# Side-chain replacements in an antibody Fv modelled against an MmcQ/YjbR family protein

The target is an MmcQ/YjbR family DNA-binding protein from Lactobacillales: MSNRKIIALIFEKDEKLMINLKLKPQHGELMRSRNGVYPGYHMNKTHWNTITVNKTDVSKNELINMIRESDKLTQ

The starting binder is an antibody Fv of 233 residues: VH: EVQLVQSGAEVKKPGESLKISCKGSGYTFTSDPIGWVRQMPGKGLEWMGMIAPENSATRYSPSFQGQVTISADKSITTAYLQWSSLKASDTAMYYCARLTDMDGLWAFDPWGQGTLVTVSS VL: DIVMTQTPLSSPVTLGQPASISCRSSQSVLDDDGDSYLSWLQQRPGQPPRLLIYKASNRASGVPDRFSGSGAGTDFTLKISRVEAEDVGVYYCMQDLHAPYTFGGGTKVEIK

Here is the predicted structure of the unmutated complex.
């Protein structure tokens, strides 16, 4: 259960749907090799990553797992 | 018990290809990245890169980008380090190591036993 | 790249006496949750590296309590309270917050 911290930020920029997620730093280093995954927009870039949800090669299942990781890390 | 078992020592000539292996056991192989580290004779340690076996996402040290290929075959729980054309300067000990969650903290543990690669004419 | 600087390069120690190894990073390895991504590794002669300490001060499983790590941010210390013969080897610090991950140059601990 979330402790009312921000788990994810969903926003639109340049007509793209974006989500900011908190990942372990080493996991973020790996995921940024994927298309559509970038250092966090307007967030601490050590943990936060921006995914262009509609223009990424990250699968739906992977994204769900990343959301779960962000939930654990923001508790 | 978690183990990383590496392939045996190699003696090669310059220009030959090589693929060495790191087989993980005792844990869910796809849950943790595998890193590769070089140790040149009498020298310290150098991180070469890492791979997430689940999706084959890779991150290379700039010093090794384009010099080696890191890959994994999750069906046999094995990570690989590969050269298309070896140089004498590739003579070194190569270690694999697992990057794992230790009670919410990440660290490289365990390390494989090492693979000695010797490249000489 | 984060440069990791270890001192001393060599630490000859009398059995039963303490040893202290310093590691300094060129940039902070502290994340915004207050964790320092600094590991200490031991490499005994002819053996692979072994994790001793993770996140600056946490002992890995099976590591004797004579090993302790301290520090945060940029300045870190590994201490061996009473050096034993089995502690001979090279000790490396390593940061894994920012790729490329980097190691110190190593400190050789030996019995004099």
């Amino acid at each position: 259960m979330s402790n009312r911290k921000i788990i994810a930020l969903i926003f639109e920029k340049d007509e793209k749907l974006m989500i900011n997620l908190k990942l372990k730093p080493q996991h973020g280093e790996l995921m940024r090799s994927r298309n559509g995954v970038y250092p966090g927009y307007h967030m601490n870039k050590t943990h936060w990553n921006t995914i262009t949800v509609n223009k990424t090669d990250v699968s739906k299942n992977e994204l769900i797992n990343m959301i779960r990781e962000s939930d654990k890390l923001t508790q | 018990e978690v183990q990383l078992v590496q392939s045996g020592a190699e003696v090669k000539k310059p220009g030959e290809s090589l693929k060495i292996s790191c087989k993980g056991s005792g844990y869910t192989f796809t849950s943790d990245p595998i890193g590769w580290v070089r140790q040149m004779p009498g020298k310290g340690l150098e991180w070469m890169g890492m791979i997430a076996p689940e999706n084959s996402a890779t991150r290379y040290s700039p010093s090794f980008q384009g010099q080696v290929t890191i890959s994994a075959d999750k069906s046999i729980t094995t990570a690989y380090l590969q050269w298309s054309s070896l140089k004498a300067s590739d003579t070194a000990m190569y270690y694999c190591a697992r990057l794992t969650d230790m009670d919410g903290l990440w660290a490289f543990d365990p390390w494989g036993q090492g693979t000695l690669v010797t490249v000489s004419s | 790249d984060i440069v990791m600087t270890q001192t001393p390069l060599s630490s000859p120690v009398t059995l039963g006496q303490p040893a202290s190894i310093s590691c300094r990073s060129s940039q902070s390895v502290l994340d915004d949750d207050g964790d320092s991504y600094l590991s200490w590794l031991q490499q005994r002669p002819g053996q692979p590296p072994r994790l001793l300490i993770y996140k600056a001060s946490n002992r890995a499983s099976g590591v004797p309590d004579r090993f302790s790590g301290s520090g945060a941010g940029t300045d870190f210390t590994l201490k061996i309270s009473r050096v034993e013969a089995e502690d001979v080897g090279v000790y490396y610090c390593m940061q894994d917050l920012h790729a490329p991950y980097t190691f110190g140059g190593g400190t050789k601990v030996e019995i004099k």

The site centres on the target's helical stretch from P25 to S33, flanked by K22 on a strand and by K24 and R34 in loops. Loop residues N44, T46 and H47 and helical residues E62, K72 and L73 complete it. Target residues carry no prefix, whereas H: and L: mark the binder's heavy and light chains, each numbered sequentially rather than by an antibody convention.

All structures and binding effects are computed by a model rather than measured. Each design is built on and compared with the baseline, the best design up to that point, and its replacements are kept only where stated.

## 1. H:W106Y + H:A107V

The predicted affinity of H:W106Y + H:A107V improves on the starting Fv, and this design becomes the baseline. In CDR-H3, tryptophan lies against K24, Q26 and H27. The smaller tyrosine keeps the first two and adds a backbone hydrogen bond to Q26, while H:D101 settles against K24. In exchange, L:Y37 leaves Q26 and L:A99 loses its backbone hydrogen bond to E29. Neither residue at H:107 makes a consistent contact, although valine could contribute by shaping the loop.

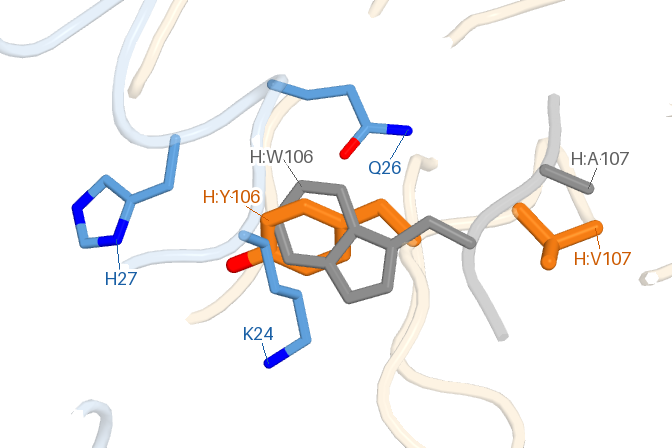
H:W106Y + H:A107V, with old side chains in gray, new ones in orange and target residues K24, Q26 and H27 in blue. These views use one predicted model apiece and draw its polar contacts as dashes; some don't hold up in repeat predictions, and the text doesn't count them.

## 2. L:Y37F + L:Y101K

Modelling L:Y37F + L:Y101K suggests far poorer binding. In the baseline, L:Y37 of CDR-L1 rests on P25 and hydrogen-bonds to H47, and L:Y101 of CDR-L3 lies against Q26. The variant cannot be placed reliably on the target, so its contacts are unknown. Either removing a hydroxyl or trading an aromatic ring for a flexible cation could be responsible.

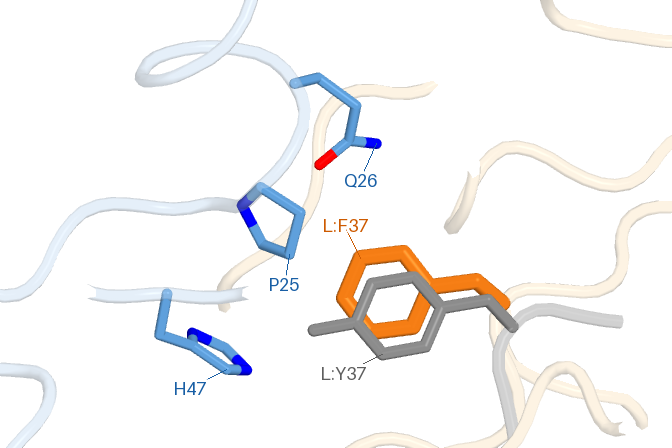
L:Y37F with target residues P25, Q26 and H47.

## 3. H:Y106L + L:A99S

The predicted effect of H:Y106L + L:A99S on binding is neutral. Leucine reproduces the tyrosine's packing against K24 and Q26 and its backbone hydrogen bond, suggesting that an aromatic ring is not essential here. In CDR-L3, serine meets E29 as alanine does. Nearby packing shifts, with both gains and losses.

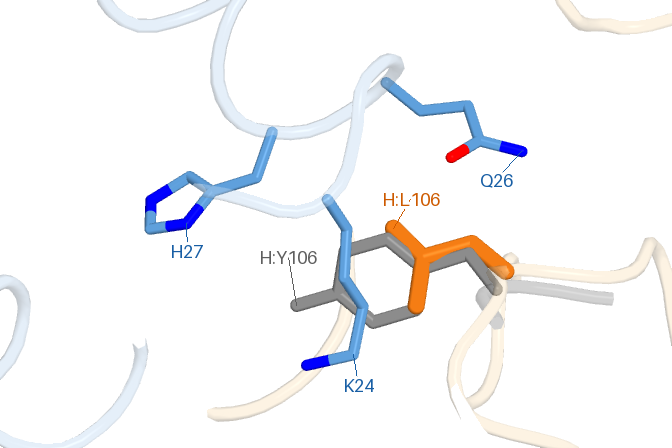
H:Y106L with target residues K24, Q26 and H27.

## 4. H:I51M + H:L105I

H:I51M + H:L105I can be regarded as neutral for predicted binding. Before and after, H:51 in CDR-H2 only grazes L30, and H:105 in CDR-H3 only grazes K24. Exchanging hydrophobic side chains at such marginal positions probably gives the target little to distinguish.

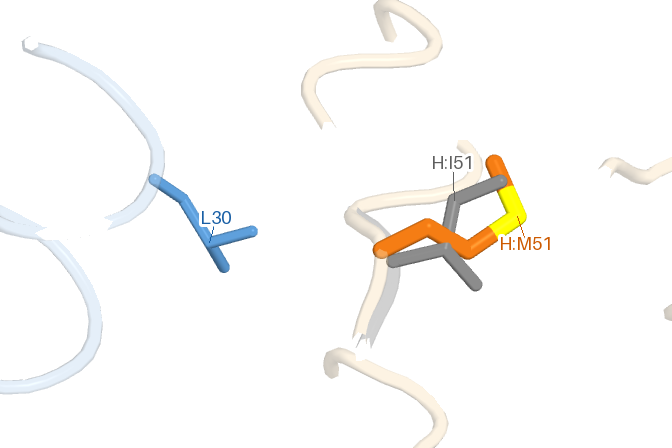
H:I51M with target residue L30.

## 5. L:D33P + L:L97I

The computed affinity of L:D33P + L:L97I declines relative to the baseline. Proline removes the CDR-L1 salt bridge to K22 and offers no stable contact in return, whereas isoleucine in CDR-L3 preserves the packing against P25 and T46. The lost charge pair is the more evident explanation, though proline's backbone constraint or isoleucine's branching may also matter.

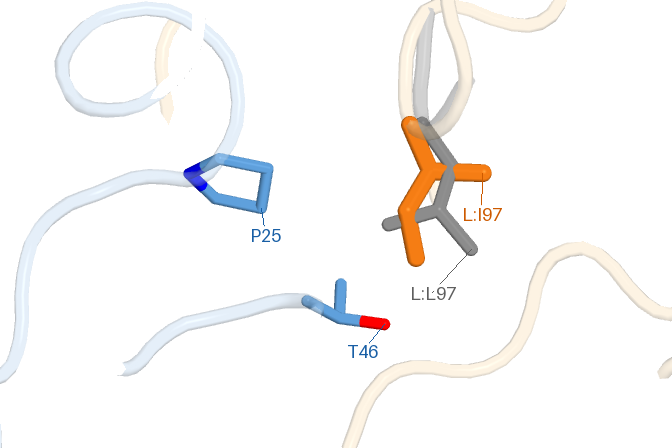
L:L97I with target residues P25 and T46.

## 6. H:N55T + L:D32G

Modelling H:N55T + L:D32G points to poorer binding. The CDR-H2 asparagine lies against R34 and hydrogen-bonds to E62, but threonine merely rests against E62. In CDR-L1, glycine gives up the aspartate's hydrogen bond and packing with N44, scarcely reaching N44 or H47. A new backbone hydrogen bond from H:T58 to S33 apparently cannot offset these losses.

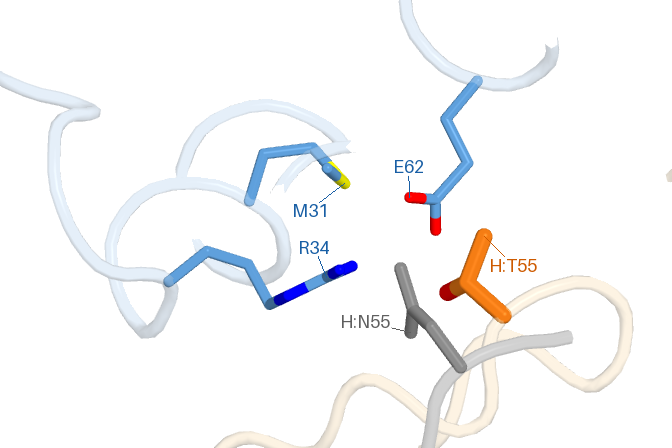
H:N55T with target residues M31, R34 and E62.

## 7. H:A52L + H:G104L

The predicted effect of H:A52L + H:G104L on binding is an improvement, and both replacements enter the baseline. In CDR-H3, glycine only brushes K24 and L73, whereas leucine packs against K72, plausibly along the lysine's aliphatic stem. In CDR-H2, leucine extends the alanine's faint contact with L30 to H27 and M31. Both add nonpolar surface, and their contributions cannot be separated.

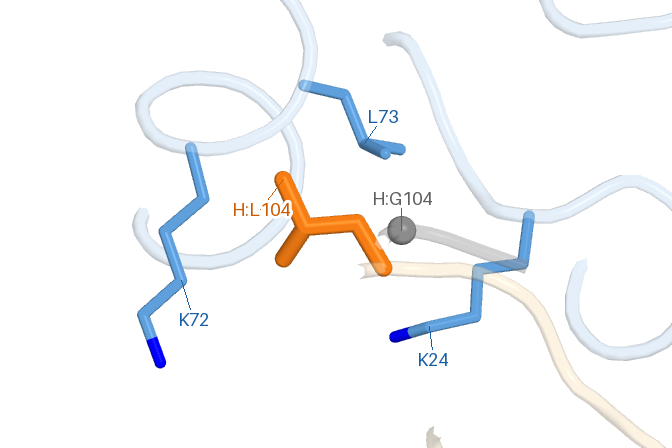
H:G104L with target residues K24, K72 and L73.

## 8. H:E54Y + H:L105I

In silico, the affinity of H:E54Y + H:L105I is on par with the new baseline. Tyrosine in CDR-H2 reaches E62, where glutamate has no persistent contact, and isoleucine at H:105 again stays at the fringe of K24. An additional contact therefore need not raise predicted affinity.

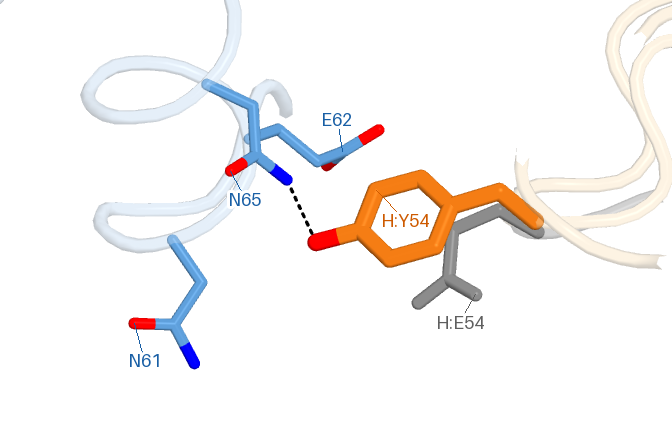
H:E54Y with target residues N61, E62 and N65.

## 9. L:D33E + L:Y37N

Modelling L:D33E + L:Y37N suggests much weaker binding. Glutamate keeps the salt bridge to K22 and adds packing there, but asparagine abandons the tyrosine's contact with P25 and hardly reaches Q26. The hydrogen bond from L:D31 to H47 also disappears, as does the packing of H:Y106 against H27. Loss of the ring seems the likelier cause.

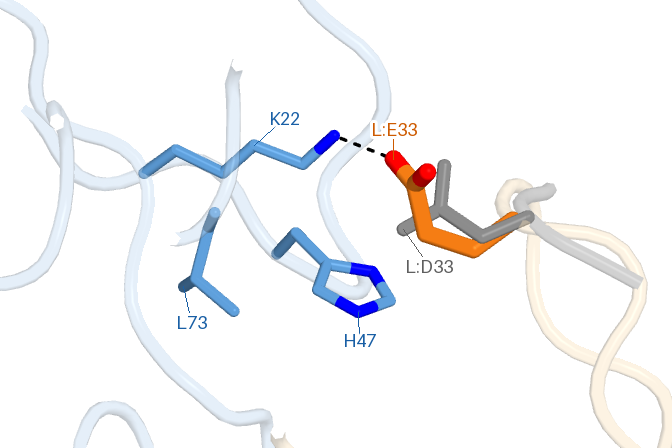
L:D33E with target residues K22, H47 and L73.

## 10. H:D101F + L:L97D

The computed effect of H:D101F + L:L97D on binding is a large reduction. In the baseline, H:D101 of CDR-H3 packs and forms a salt bridge with K24, while L:L97 covers P25 and T46. No dependable model of the new complex emerges. On chemical grounds, phenylalanine cannot preserve the charge pair, and aspartate would be costly to bury where leucine sits.

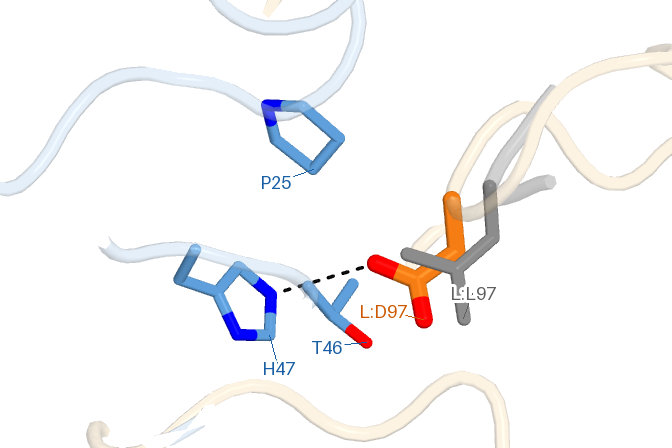
L:L97D with target residues P25, T46 and H47.

## 11. H:Y106A + L:D96N

H:Y106A + L:D96N amounts to a severe downgrade in predicted binding. Alanine still touches Q26 but loses K24, H27 and the backbone hydrogen bond. In CDR-L3, asparagine keeps the backbone hydrogen bond to Q26 but not the aspartate's side-chain bond. Since leucine is tolerated at H:106, insufficient bulk there is a plausible cause.

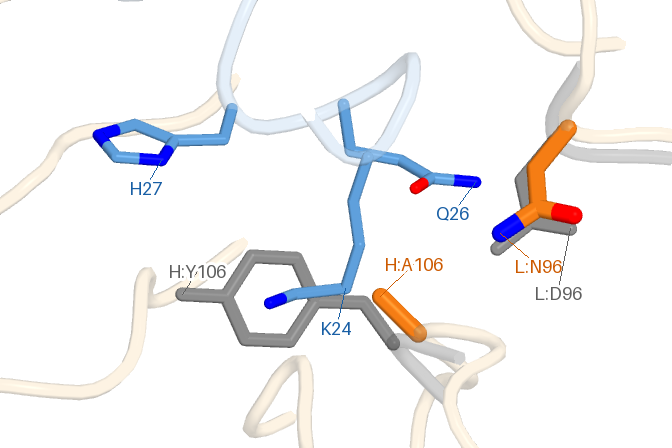
H:Y106A + L:D96N with target residues K24, Q26 and H27.

## 12. H:N55V + H:L99I

The predicted affinity of H:N55V + H:L99I falls far below the baseline. Valine, like threonine in design 6, touches E62 without the asparagine's hydrogen bond or its contact with R34. In CDR-H3, isoleucine loses the leucine's packing against Q26, which suggests that shape matters at H:99 even when size is conserved.

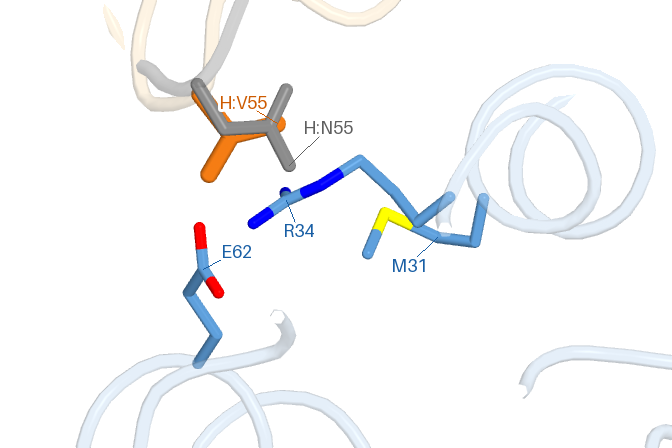
H:N55V with target residues M31, R34 and E62.

## 13. H:M50L + H:L52I

Modelling H:M50L + H:L52I indicates far poorer binding. The flexible CDR-H2 methionine spans Q26, E29 and L30, whereas leucine reaches only L30. Isoleucine at H:52 now presses against L30, but H:P33 and H:A57 lose that residue, and H:R59 loses its salt bridge to E29. The altered branching may unseat the heavy chain from the helix, despite new contacts elsewhere with L73, H47 and Q26.

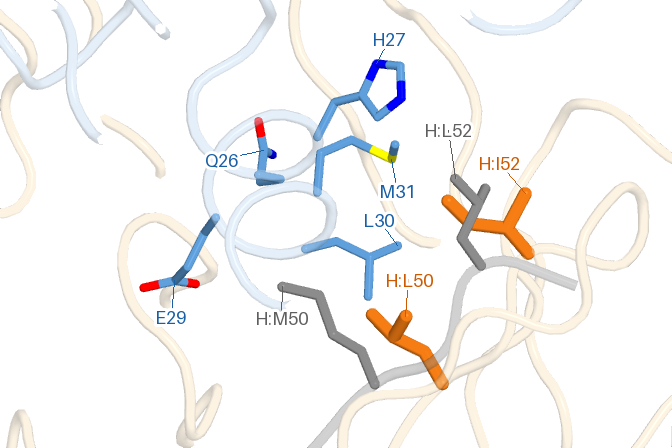
H:M50L + H:L52I with target residues Q26, H27, E29, L30 and M31.

## 14. H:L104G + L:D96E

Judged against the baseline, the predicted effect of H:L104G + L:D96E is reduced binding. Restoring glycine removes the packing against K72, and the longer glutamate retains only the backbone hydrogen bond to Q26. The result is consistent with a useful leucine at H:104, although the second replacement prevents a firm attribution.

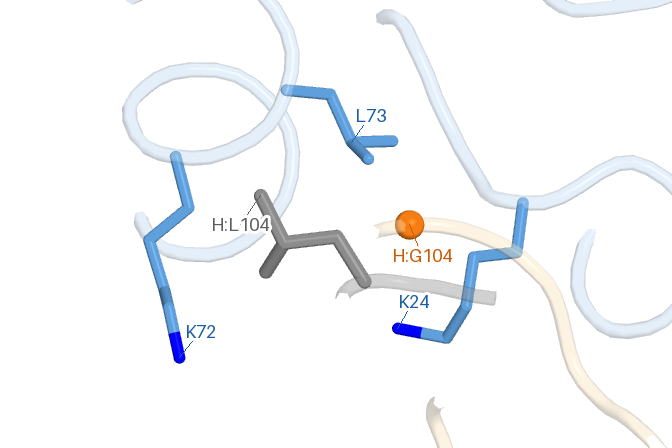
H:L104G with target residues K24, K72 and L73.

## 15. L:D31Y + L:D96G

L:D31Y + L:D96G represents a large downgrade in modelled binding. Tyrosine packs against P25 and H47, trading the aspartate's hydrogen bond to H47 for one to the backbone of target residue L23. Its bulk seems to rearrange CDR-L1: L:D32 leaves N44 for H47 and takes over the K22 salt bridge from L:D33. Glycine at L:96 keeps only the backbone bond to Q26.

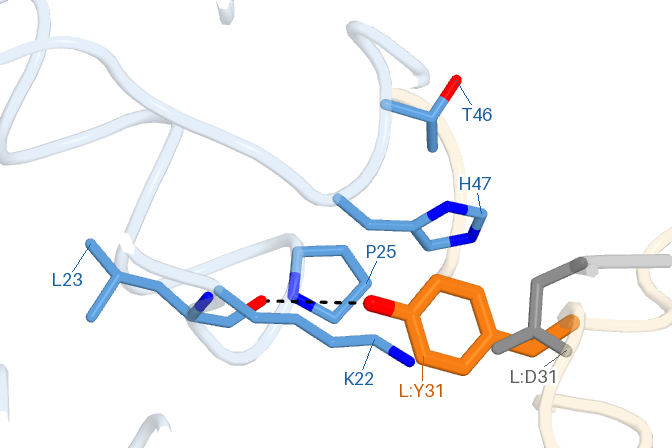
L:D31Y with target residues K22, L23, P25, T46 and H47.

## 16. H:R59K + L:D96Y

The computed affinity of H:R59K + L:D96Y roughly matches the baseline. Lysine in CDR-H2 preserves the salt bridge to E29, though not the arginine's packing or its hydrogen bond to that residue's backbone. Tyrosine keeps only the backbone bond to Q26, and H:Y106 loses H27. Charge may thus be the main requirement at H:59. The L:D96 side-chain bond appears dispensable, so its loss alone is unlikely to explain designs 11, 14 and 15.

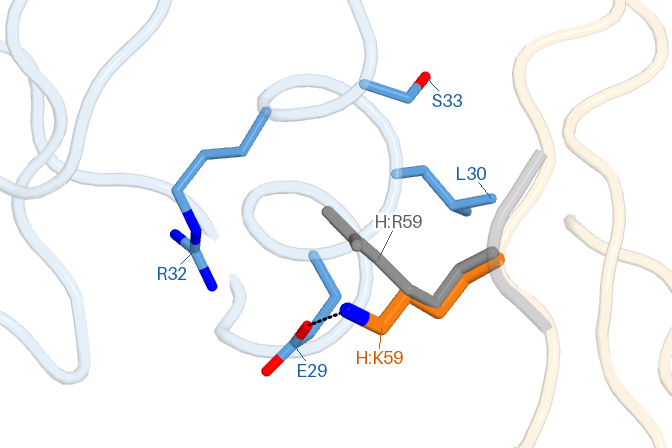
H:R59K with target residues E29, L30, R32 and S33.

## 17. H:A57I + L:L97H

Modelling H:A57I + L:L97H suggests much poorer binding. Isoleucine in CDR-H2 extends the alanine's contact with L30 to M31 and R34, but H:N55 loses R34 and the H:R59 salt bridge to E29 breaks. Histidine holds T46 while releasing P25. Crowding at H:57 and reduced cover of P25 could each outweigh the gains, which include hydrogen bonds elsewhere to N65 and E29.

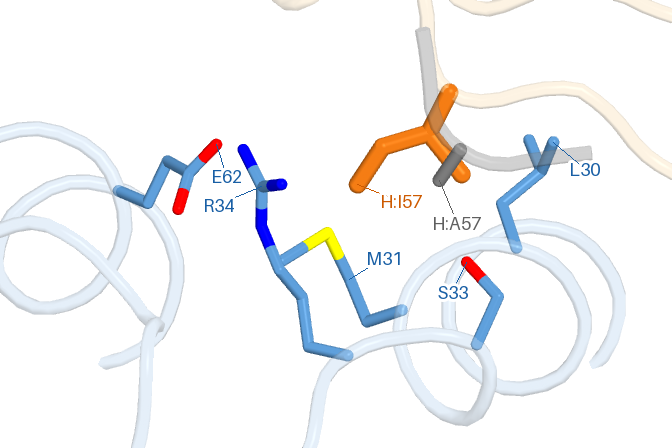
H:A57I with target residues L30, M31, S33, R34 and E62.

## 18. H:L52G + L:Y37D

H:L52G + L:Y37D is a major downgrade in predicted binding. Glycine retains just a glancing contact with L30, and aspartate only skims P25 and Q26. H:M50 loses Q26 and, as in design 9, H:Y106 loses H27 and L:D31 its hydrogen bond to H47. New contacts with L73, P25 and T46 do not compensate. The recurring losses suggest that L:Y37 helps organise its surroundings.

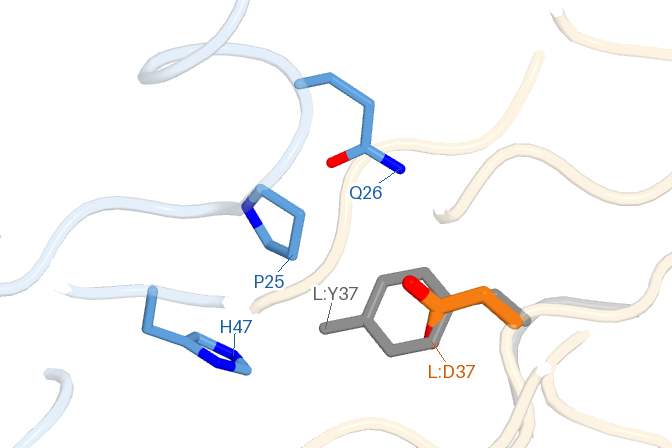
L:Y37D with target residues P25, Q26 and H47.

## The resulting interface

Design 7 is the best overall, carrying H:A52L + H:G104L + H:W106Y + H:A107V: VH: EVQLVQSGAEVKKPGESLKISCKGSGYTFTSDPIGWVRQMPGKGLEWMGMILPENSATRYSPSFQGQVTISADKSITTAYLQWSSLKASDTAMYYCARLTDMDLLYVFDPWGQGTLVTVSS VL: DIVMTQTPLSSPVTLGQPASISCRSSQSVLDDDGDSYLSWLQQRPGQPPRLLIYKASNRASGVPDRFSGSGAGTDFTLKISRVEAEDVGVYYCMQDLHAPYTFGGGTKVEIK

Its predicted binding is far better than that of the starting Fv, and its interface is modelled with moderate confidence.

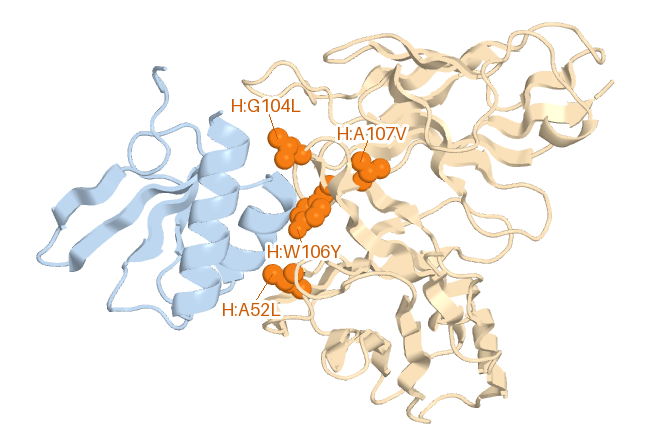
The whole final complex, with the target pale blue, the binder pale orange and side chains that differ from the start as orange spheres.

Because all replacements come in pairs, preferences at single positions remain inferences. Along the central helix, the predictions favor closely fitted nonpolar and aromatic side chains: H:M50 across Q26, E29 and L30, H:P33 and a small H:A57 at L30, H:L99 and L:Y101 at Q26, and L:Y37 and L:L97 at P25. They also favor tyrosine or leucine at H:106 alongside H:V107, and the leucine pair at H:52 and H:104, the latter reaching K72.

Around this core, the predictions favor complementary polar groups: acids at H:101 and L:33 for K24 and K22, arginine or lysine at H:59 for E29, and hydrogen bonds from H:N55, L:D31 and L:D32 to E62, H47 and N44. The changes to avoid are those that accompany weaker predicted binding: removing these polar partners, stripping bulk from H:106 or L:37, placing polar residues at L:97, enlarging H:57 or L:31, and altering the branching at H:50, H:52 or H:99.